# Shaping a minibinder for DinB

Target, the damage-inducible protein DinB from Bacteroidota: MIKKALLGEFLHEAENTRKILKAIPDSALDWKPSEKNWTTGQLASHIAEVYNWYEPTFNQDTFDMGAYKYDKGDISKTENILAKFEENVANAQKALENSDENTYFNEWKMEMNGNILFPPSPKIQVIRGFLYNHLYHHRGELVVYLRSTGNKVPGLYGPTADDKI

Starting binder, 84 residues: HSSSSSSSSSSFARRLRKFPMFMDFYFMYQMLEDDGDDGDEDAKELMALIKQMLDAMIEGDDSFDEFIKDNPDAVDDLFDMYQS

In silico complex, binder last:
Amino acid sequence: MIKKALLGEFLHEAENTRKILKAIPDSALDWKPSEKNWTTGQLASHIAEVYNWYEPTFNQDTFDMGAYKYDKGDISKTENILAKFEENVANAQKALENSDENTYFNEWKMEMNGNILFPPSPKIQVIRGFLYNHLYHHRGELVVYLRSTGNKVPGLYGPTADDKI
Amino acid sequence: HSSSSSSSSSSFARRLRKFPMFMDFYFMYQMLEDDGDDGDEDAKELMALIKQMLDAMIEGDDSFDEFIKDNPDAVDDLFDMYQS
């Protein structure tokens, strides 16, 4: 029941995220609101990266950040960011599908080099906050980036100013 | 009247916020470091501050609380970056 609902939300929202990522022209990728913000390309790449956290969150009780391998690839072109997104989404979907929903109320923690970085918390709350809500927060930021660079924003939750009815 | 339940709620909310903040700054630092020395003195100062904060968060809540207390202006800058 919970797993089926999470998978349905995942598939629906991944499609919405795909639409936003596809809307990024290569010319917008280097833009940023200030010197201390991510660029459009970095933010989009970070959104794609969150899908790599699905496996250690759904299918492990401890996420070891010290063992995490990070490779953003070439973020100078939207097609490369999209390719990474599709790979990571496919892996995240498999991680979710293979998960055991009987474990969703077990404790989950994150460690870094032998230190507890995030103390034990119910896995389902981590899934909601760390994966789902975190993605939606960053996707909302990306919408603002697209509008700030003069680009159309696809309709995710209904018609936007850019959509014709 | 114990405030332990209020403290528990506050501690839990702080832990949830710490999670996304750590991950965002961890990957921001990794992206900046991976691109090499492409910034000026201000960019290097920002990277050093991010690393100091990340190290404090890794060590534990007491170290992170001390970092916040000892670096109020820097903390304001970092939190503004996270919220932007």
């Amino acid at each position: 029941m919970i797993k089926k609902a999470l998978l349905g939300e995942f598939l629906h929202e991944a499609e919405n995220t795909r639409k936003i990522l596809k809307a990024i022209p290569d010319s917008a990728l280097d833009w940023k609101p200030s010197e201390k913000n991510w660029t459009t390309g970095q933010l989009a790449s970070h959104i794609a990266e969150v899908y790599n956290w699905y496996e250690p969150t759904f299918n492990q009780d401890t996420f070891d950040m010290g063992a995490y391998k990070y490779d953003k690839g070439d973020i100078s072109k939207t097609e490369n960011i999209l390719a990474k997104f599709e790979e990571n989404v496919a892996n995240a979907q498999k991680a979710l599908e293979n998960s055991d929903e009987n474990t969703y109320f077990n404790e989950w923690k994150m460690e870094m080099n032998g230190n507890i970085l995030f103390p034990p918390s119910p896995k389902i709350q981590v899934i909601r906050g760390f994966l789902y809500n975190h993605l939606y927060h960053h996707r909302g930021e990306l919408v603002v980036y697209l509008r700030s660079t003069g680009n159309k924003v696809p309709g995710l939750y209904g018609p936007t100013a850019d959509d014709k009815i | 009247h114990s405030s332990s339940s209020s403290s528990s709620s506050s501690s839990f909310a702080r832990r949830l916020r710490k999670f996304p903040m750590f991950m965002d700054f961890y990957f921001m630092y990794q992206m900046l470091e991976d691109d090499g020395d492409d910034g000026d003195e201000d960019a290097k100062e920002l990277m050093a501050l991010i690393k100091q904060m990340l190290d404090a968060m890794i060590e534990g809540d007491d170290s992170f609380d001390e970092f916040i207390k000892d670096n109020p202006d820097a903390v304001d800058d970092l939190f503004d970056m996270y919220q932007s």

The binder's first helix lies across a hydrophobic target surface (W53, M65, M110, F118, F130) and a neighbouring histidine cluster (H46, H134, H138). Its second helix meets target L117, and its fourth approaches the target loop around K36. All structures and binding effects here are model predictions, and experiments might show otherwise.

## F to K at position 12, R to S at 15, F to L at 22

Problem: What follows when the first helix trades two rings and an arginine for lysine, leucine and serine?

Solution: The design ranks worse than the start. The original residues touch target Q125, P119, M110 and L117. The new binder cannot be placed reliably, so lost packing is only a possible cause.

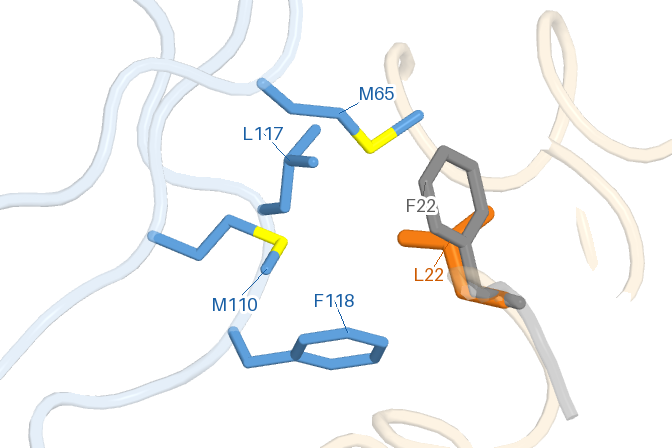
F to L at position 22, with the old side chain gray, the new one orange, and target M65, M110, L117 and F118 blue. Dashes in these pictures mark polar contacts in a single prediction; only those that persist from model to model count as bonds in the text.

## D to Y at position 24, M to E at 31, I to M at 58

Problem: How do these replacements across the first two helices fare?

Solution: They score below the start, with no dependable bound structure. Binder D24 originally hydrogen-bonds to the target histidines, M31 meets target Q42 and K72, and I58 rests on target M112, N115 and L117. Tyrosine may fit the histidine cluster poorly, but any of the replacements could be responsible.

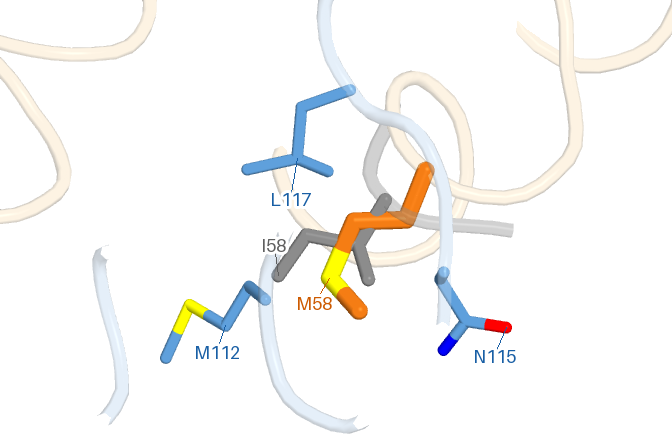
I to M at position 58, beside target M112, N115 and L117.

## R to Y at position 15, F to W at 19, M to N at 23

Problem: Does the first helix benefit from more aromatic bulk and a polar residue at 23?

Solution: The ranking is about unchanged, and the start remains the current lead. Y15 loses target P119, while the larger W19 gives up target W108 and reaches S121, Q125 and V126. N23 exchanges target M110 for H134. Gains and losses may cancel.

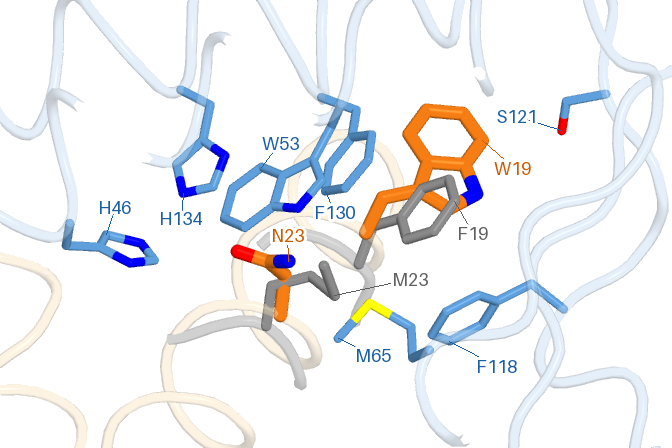
F to W at position 19 and M to N at 23, near target W53, F118, F130 and H134.

## K to R at position 18

Problem: Does the type of positive side chain matter at this first-helix position?

Solution: The design ranks about level with the start. K18 only grazes target L117 and arginine finds no lasting partner, which suggests a peripheral position.

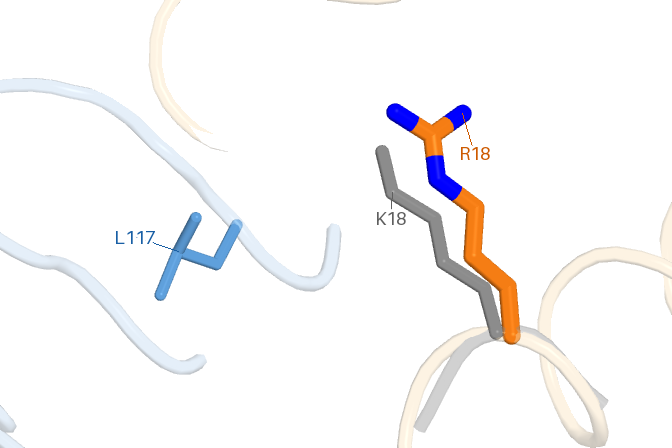
K to R at position 18, beside target L117.

## Y to A at position 26

Problem: What happens when this first-helix side chain shrinks to a methyl group?

Solution: The replacement is predicted to weaken binding. Y26 lies against target M65, and the alanine design has no reliable placement. The ring probably supplies packing that alanine is too short to provide.

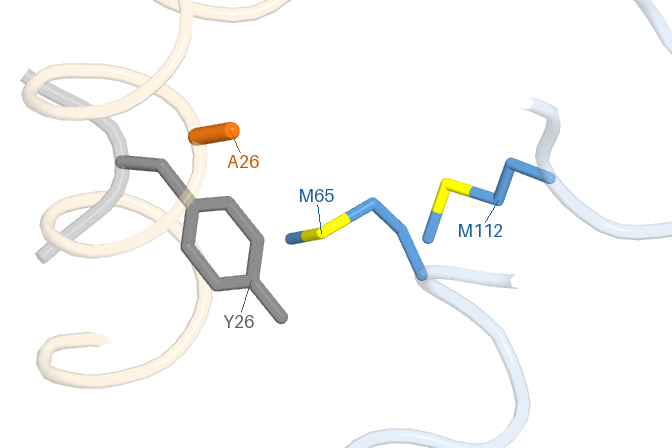
Y to A at position 26, near target M65 and M112.

## P to N at position 20

Problem: How does asparagine compare with proline within the first helix?

Solution: It ranks far better, and this design becomes the current lead. N20 keeps proline's contact with target H134 and adds a hydrogen bond to it. Binder F12 also gains target F118, and binder L16 gains G129 and F130. The amide likely suits the histidine, and removing proline may let the helix settle more closely.

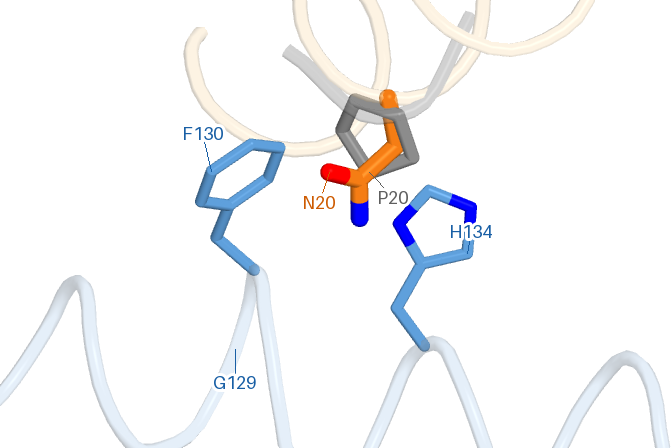
P to N at position 20, with target G129, F130 and H134.

## F to L at position 19, M to L at 28, M to R at 81

Problem: What do two leucines in the first helix and an arginine in the fourth do?

Solution: The predicted effect is positive, and all three join N20 in the current lead. L19 retains target W108, M110, F118 and F130, and L28 retains W38. R81 stays against target K36 and adds a hydrogen bond to the E35 backbone. That bond may help, though its contribution is not isolated.

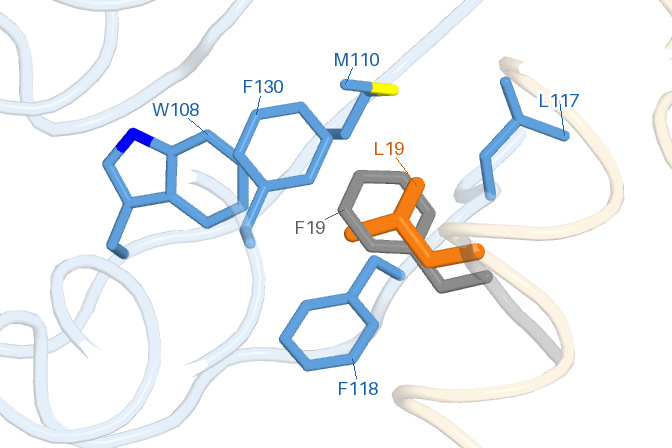
F to L at position 19, among target W108, M110, F118 and F130.

## Q to N at position 30, M to V at 31, S to N at 84

Problem: What comes of shortening two first-helix side chains and enlarging the terminal residue?

Solution: The design ranks lower than the current lead. N30 keeps target Y70, but V31 loses W38 and H46, and N84 loses the backbone hydrogen bond to N37. Binder F27 also shifts from target E49, W53 and M65 toward W38 and Q42, so the cost may be spread out.

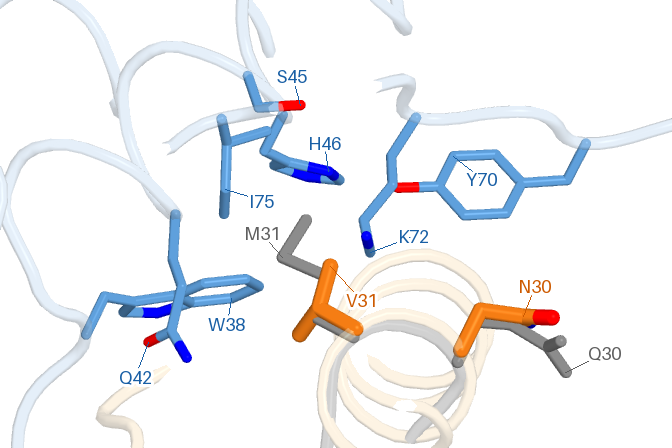
M to V at position 31 and Q to N at 30, near target W38, Q42, Y70 and K72.

## F to L at position 22

Problem: Can leucine stand in for this first-helix ring when nothing else changes?

Solution: It scores below the current lead. Both residues touch target L117, so the contacts alone do not explain the drop. The broader ring may cover that surface better.

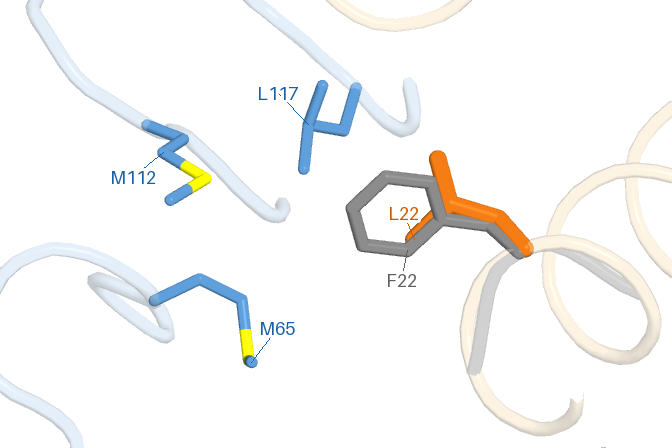
F to L at position 22, with target M65, M112 and L117.

## I to F at position 58

Problem: Does an aromatic residue suit the second helix here?

Solution: The predicted effect is negative. F58 keeps target L117 but trades M112 for N115. Farther away, binder D77 loses its salt bridge to target K36, and binder R81 releases E35 and K36. The added bulk may shift how the binder sits.

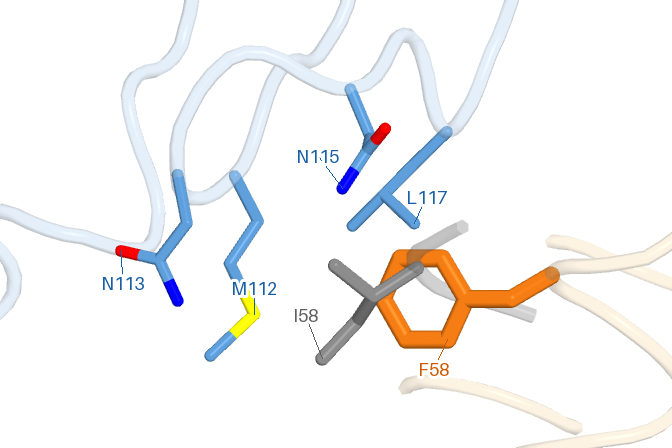
I to F at position 58, beside target M112, N115 and L117.

## R to Q at position 15, M to R at 57, E to Q at 59

Problem: How does redistributing charge over the first two helices play out?

Solution: The design ranks worse. Q15 preserves contact with target F118 and P119, R57 adds a hydrogen bond to the target L117 backbone, and Q59 still only brushes N115. However, binder S84 loses its bond to target N37, and binder D40 approaches the similarly charged target E35. These distant changes may outweigh the new bond.

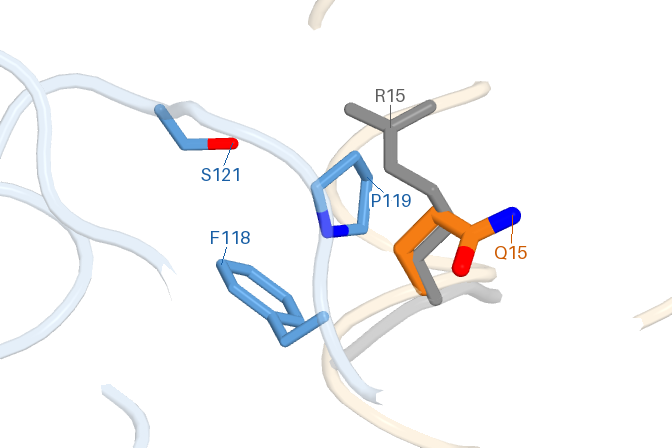
R to Q at position 15, near target F118, P119 and S121.

## F to Y at position 12, L to F at 19, F to A at 27

Problem: What happens when the first helix's aromatic pattern changes?

Solution: The design scores far below the current lead. Y12 and F19 keep their predecessors' partners, and Y12 adds a hydrogen bond to the target Q125 backbone. A27 retains target H46 and Y70 but loses E49, W53, M65 and Y68. The missing ring is the likeliest cause, although it is not tested alone.

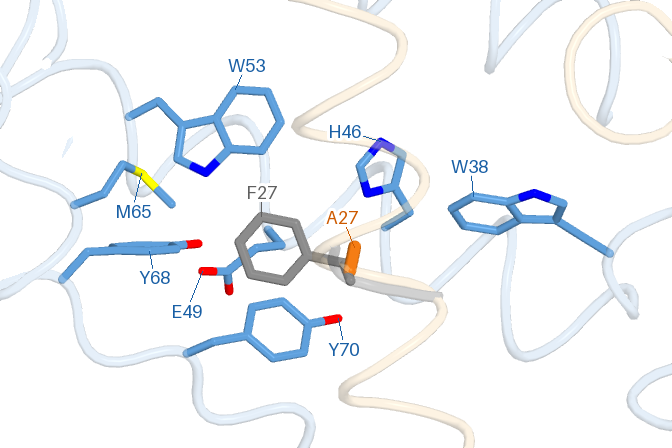
F to A at position 27, among target H46, E49, W53, M65, Y68 and Y70.

## N to Q at position 20, M to G at 23, L to Y at 28

Problem: How does the first helix take a longer amide, a glycine and a tyrosine?

Solution: Together they are predicted to weaken binding greatly. Q20 hydrogen-bonds to the target G129 backbone instead of H134. Glycine gives up nearly all of methionine's packing against target W53, M65, M110 and F130, and may loosen the helix. Y28 still meets target W38, so suspicion falls mainly on the other two.

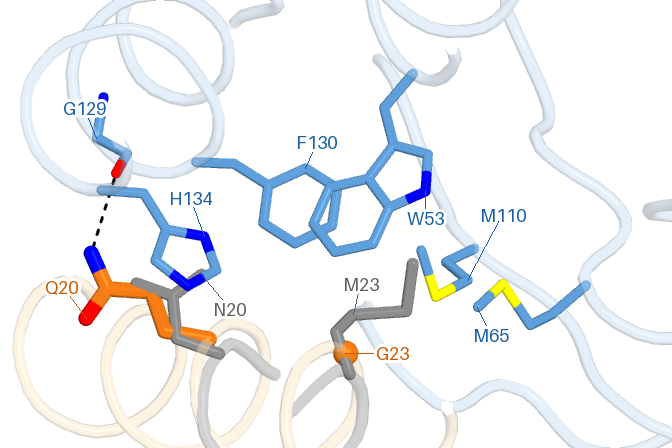
M to G at position 23 and N to Q at 20, with target W53, M65, G129, F130 and H134.

## M to I at position 31

Problem: Does a branched side chain make a difference late in the first helix?

Solution: The ranking is essentially the same, and the current lead keeps methionine. Isoleucine holds target Q42 and K72 while losing W38 and H46, apparently at little cost.

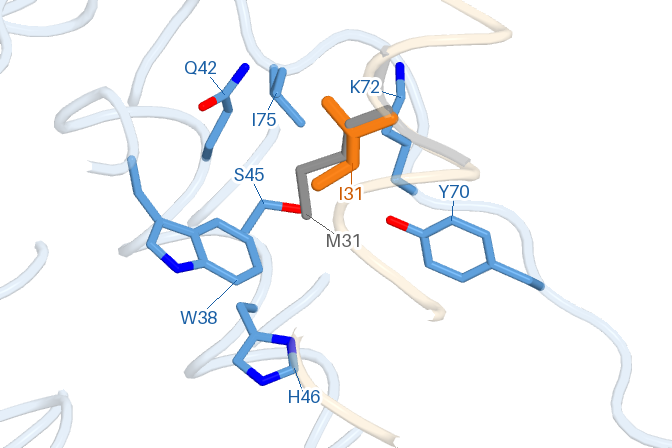
M to I at position 31, near target W38, Q42, H46 and K72.

## F to M at position 12, F to Y at 27, I to Y at 58

Problem: What is the effect of a methionine and two tyrosines in the first two helices?

Solution: The design ranks far lower. M12 loses target F118. Y27 gains target W38 but leaves E49, W53, M65 and Y68, perhaps because its hydroxyl does not fit. Y58 hydrogen-bonds to target N115 but loses M112. Each could contribute by giving up hydrophobic packing.

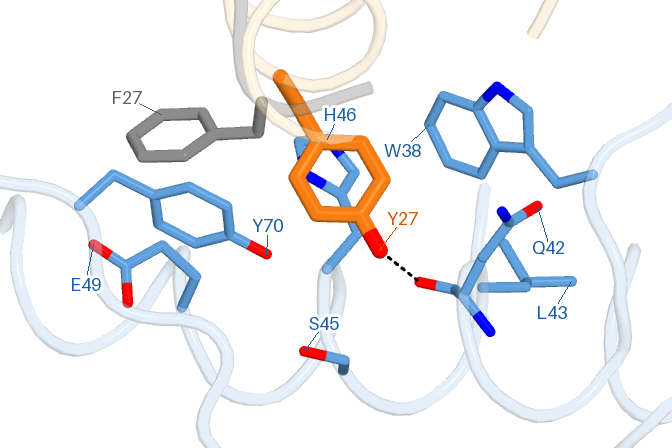
F to Y at position 27, beside target W38, H46, E49 and Y70.

## M to V at position 31

Problem: How does valine fare on its own at this first-helix position?

Solution: It scores below the current lead. Like isoleucine, it keeps target Q42 and K72 and loses W38 and H46, so the contacts do not explain why the two differ. Valine may simply bury too little surface.

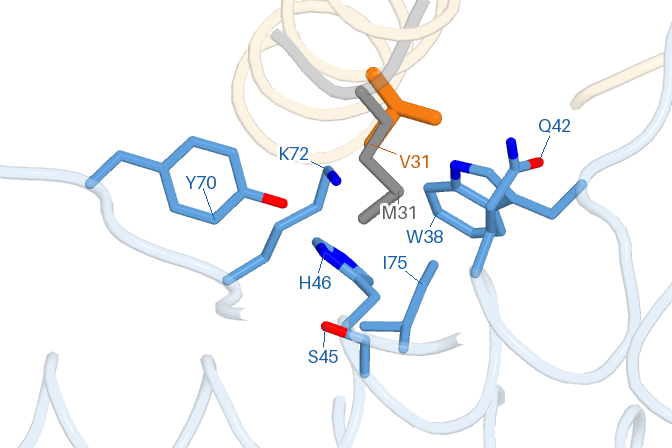
M to V at position 31, with target W38, Q42, H46 and K72.

## The best design and what DinB favors

The best design ranks far above the start. It carries P to N at position 20, F to L at 19, M to L at 28 and M to R at 81.

Its sequence: HSSSSSSSSSSFARRLRKLNMFMDFYFLYQMLEDDGDDGDEDAKELMALIKQMLDAMIEGDDSFDEFIKDNPDAVDDLFDRYQS

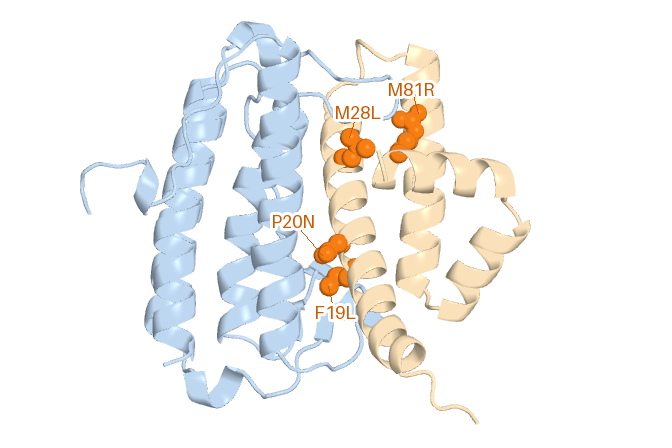
The final complex, with the target pale blue, the binder pale orange and side chains that differ from the start as orange spheres.

The predictions favor a first helix that offers short polar groups to the target histidines: N20 to H134, and D24 to H46, H134 and H138. Around them, they favor hydrophobic packing from binder F12, L19, F22, M23, Y26, F27 and L28, with methionine or isoleucine at 31. Single replacements support N20, F22, Y26 and the choice at 31, as well as I58 in the second helix; evidence for the rest comes from combined changes.

At the edges, the favored design pairs binder D34 with target K72, binder D77 and D80 with target K36, and binder R81 and S84 with target E35 and N37, respectively. The predictions disfavor proline at 20, leucine at 22, alanine at 26, valine at 31 and aromatic bulk at 58, along with designs that strip the side chain from 23 or replace F27.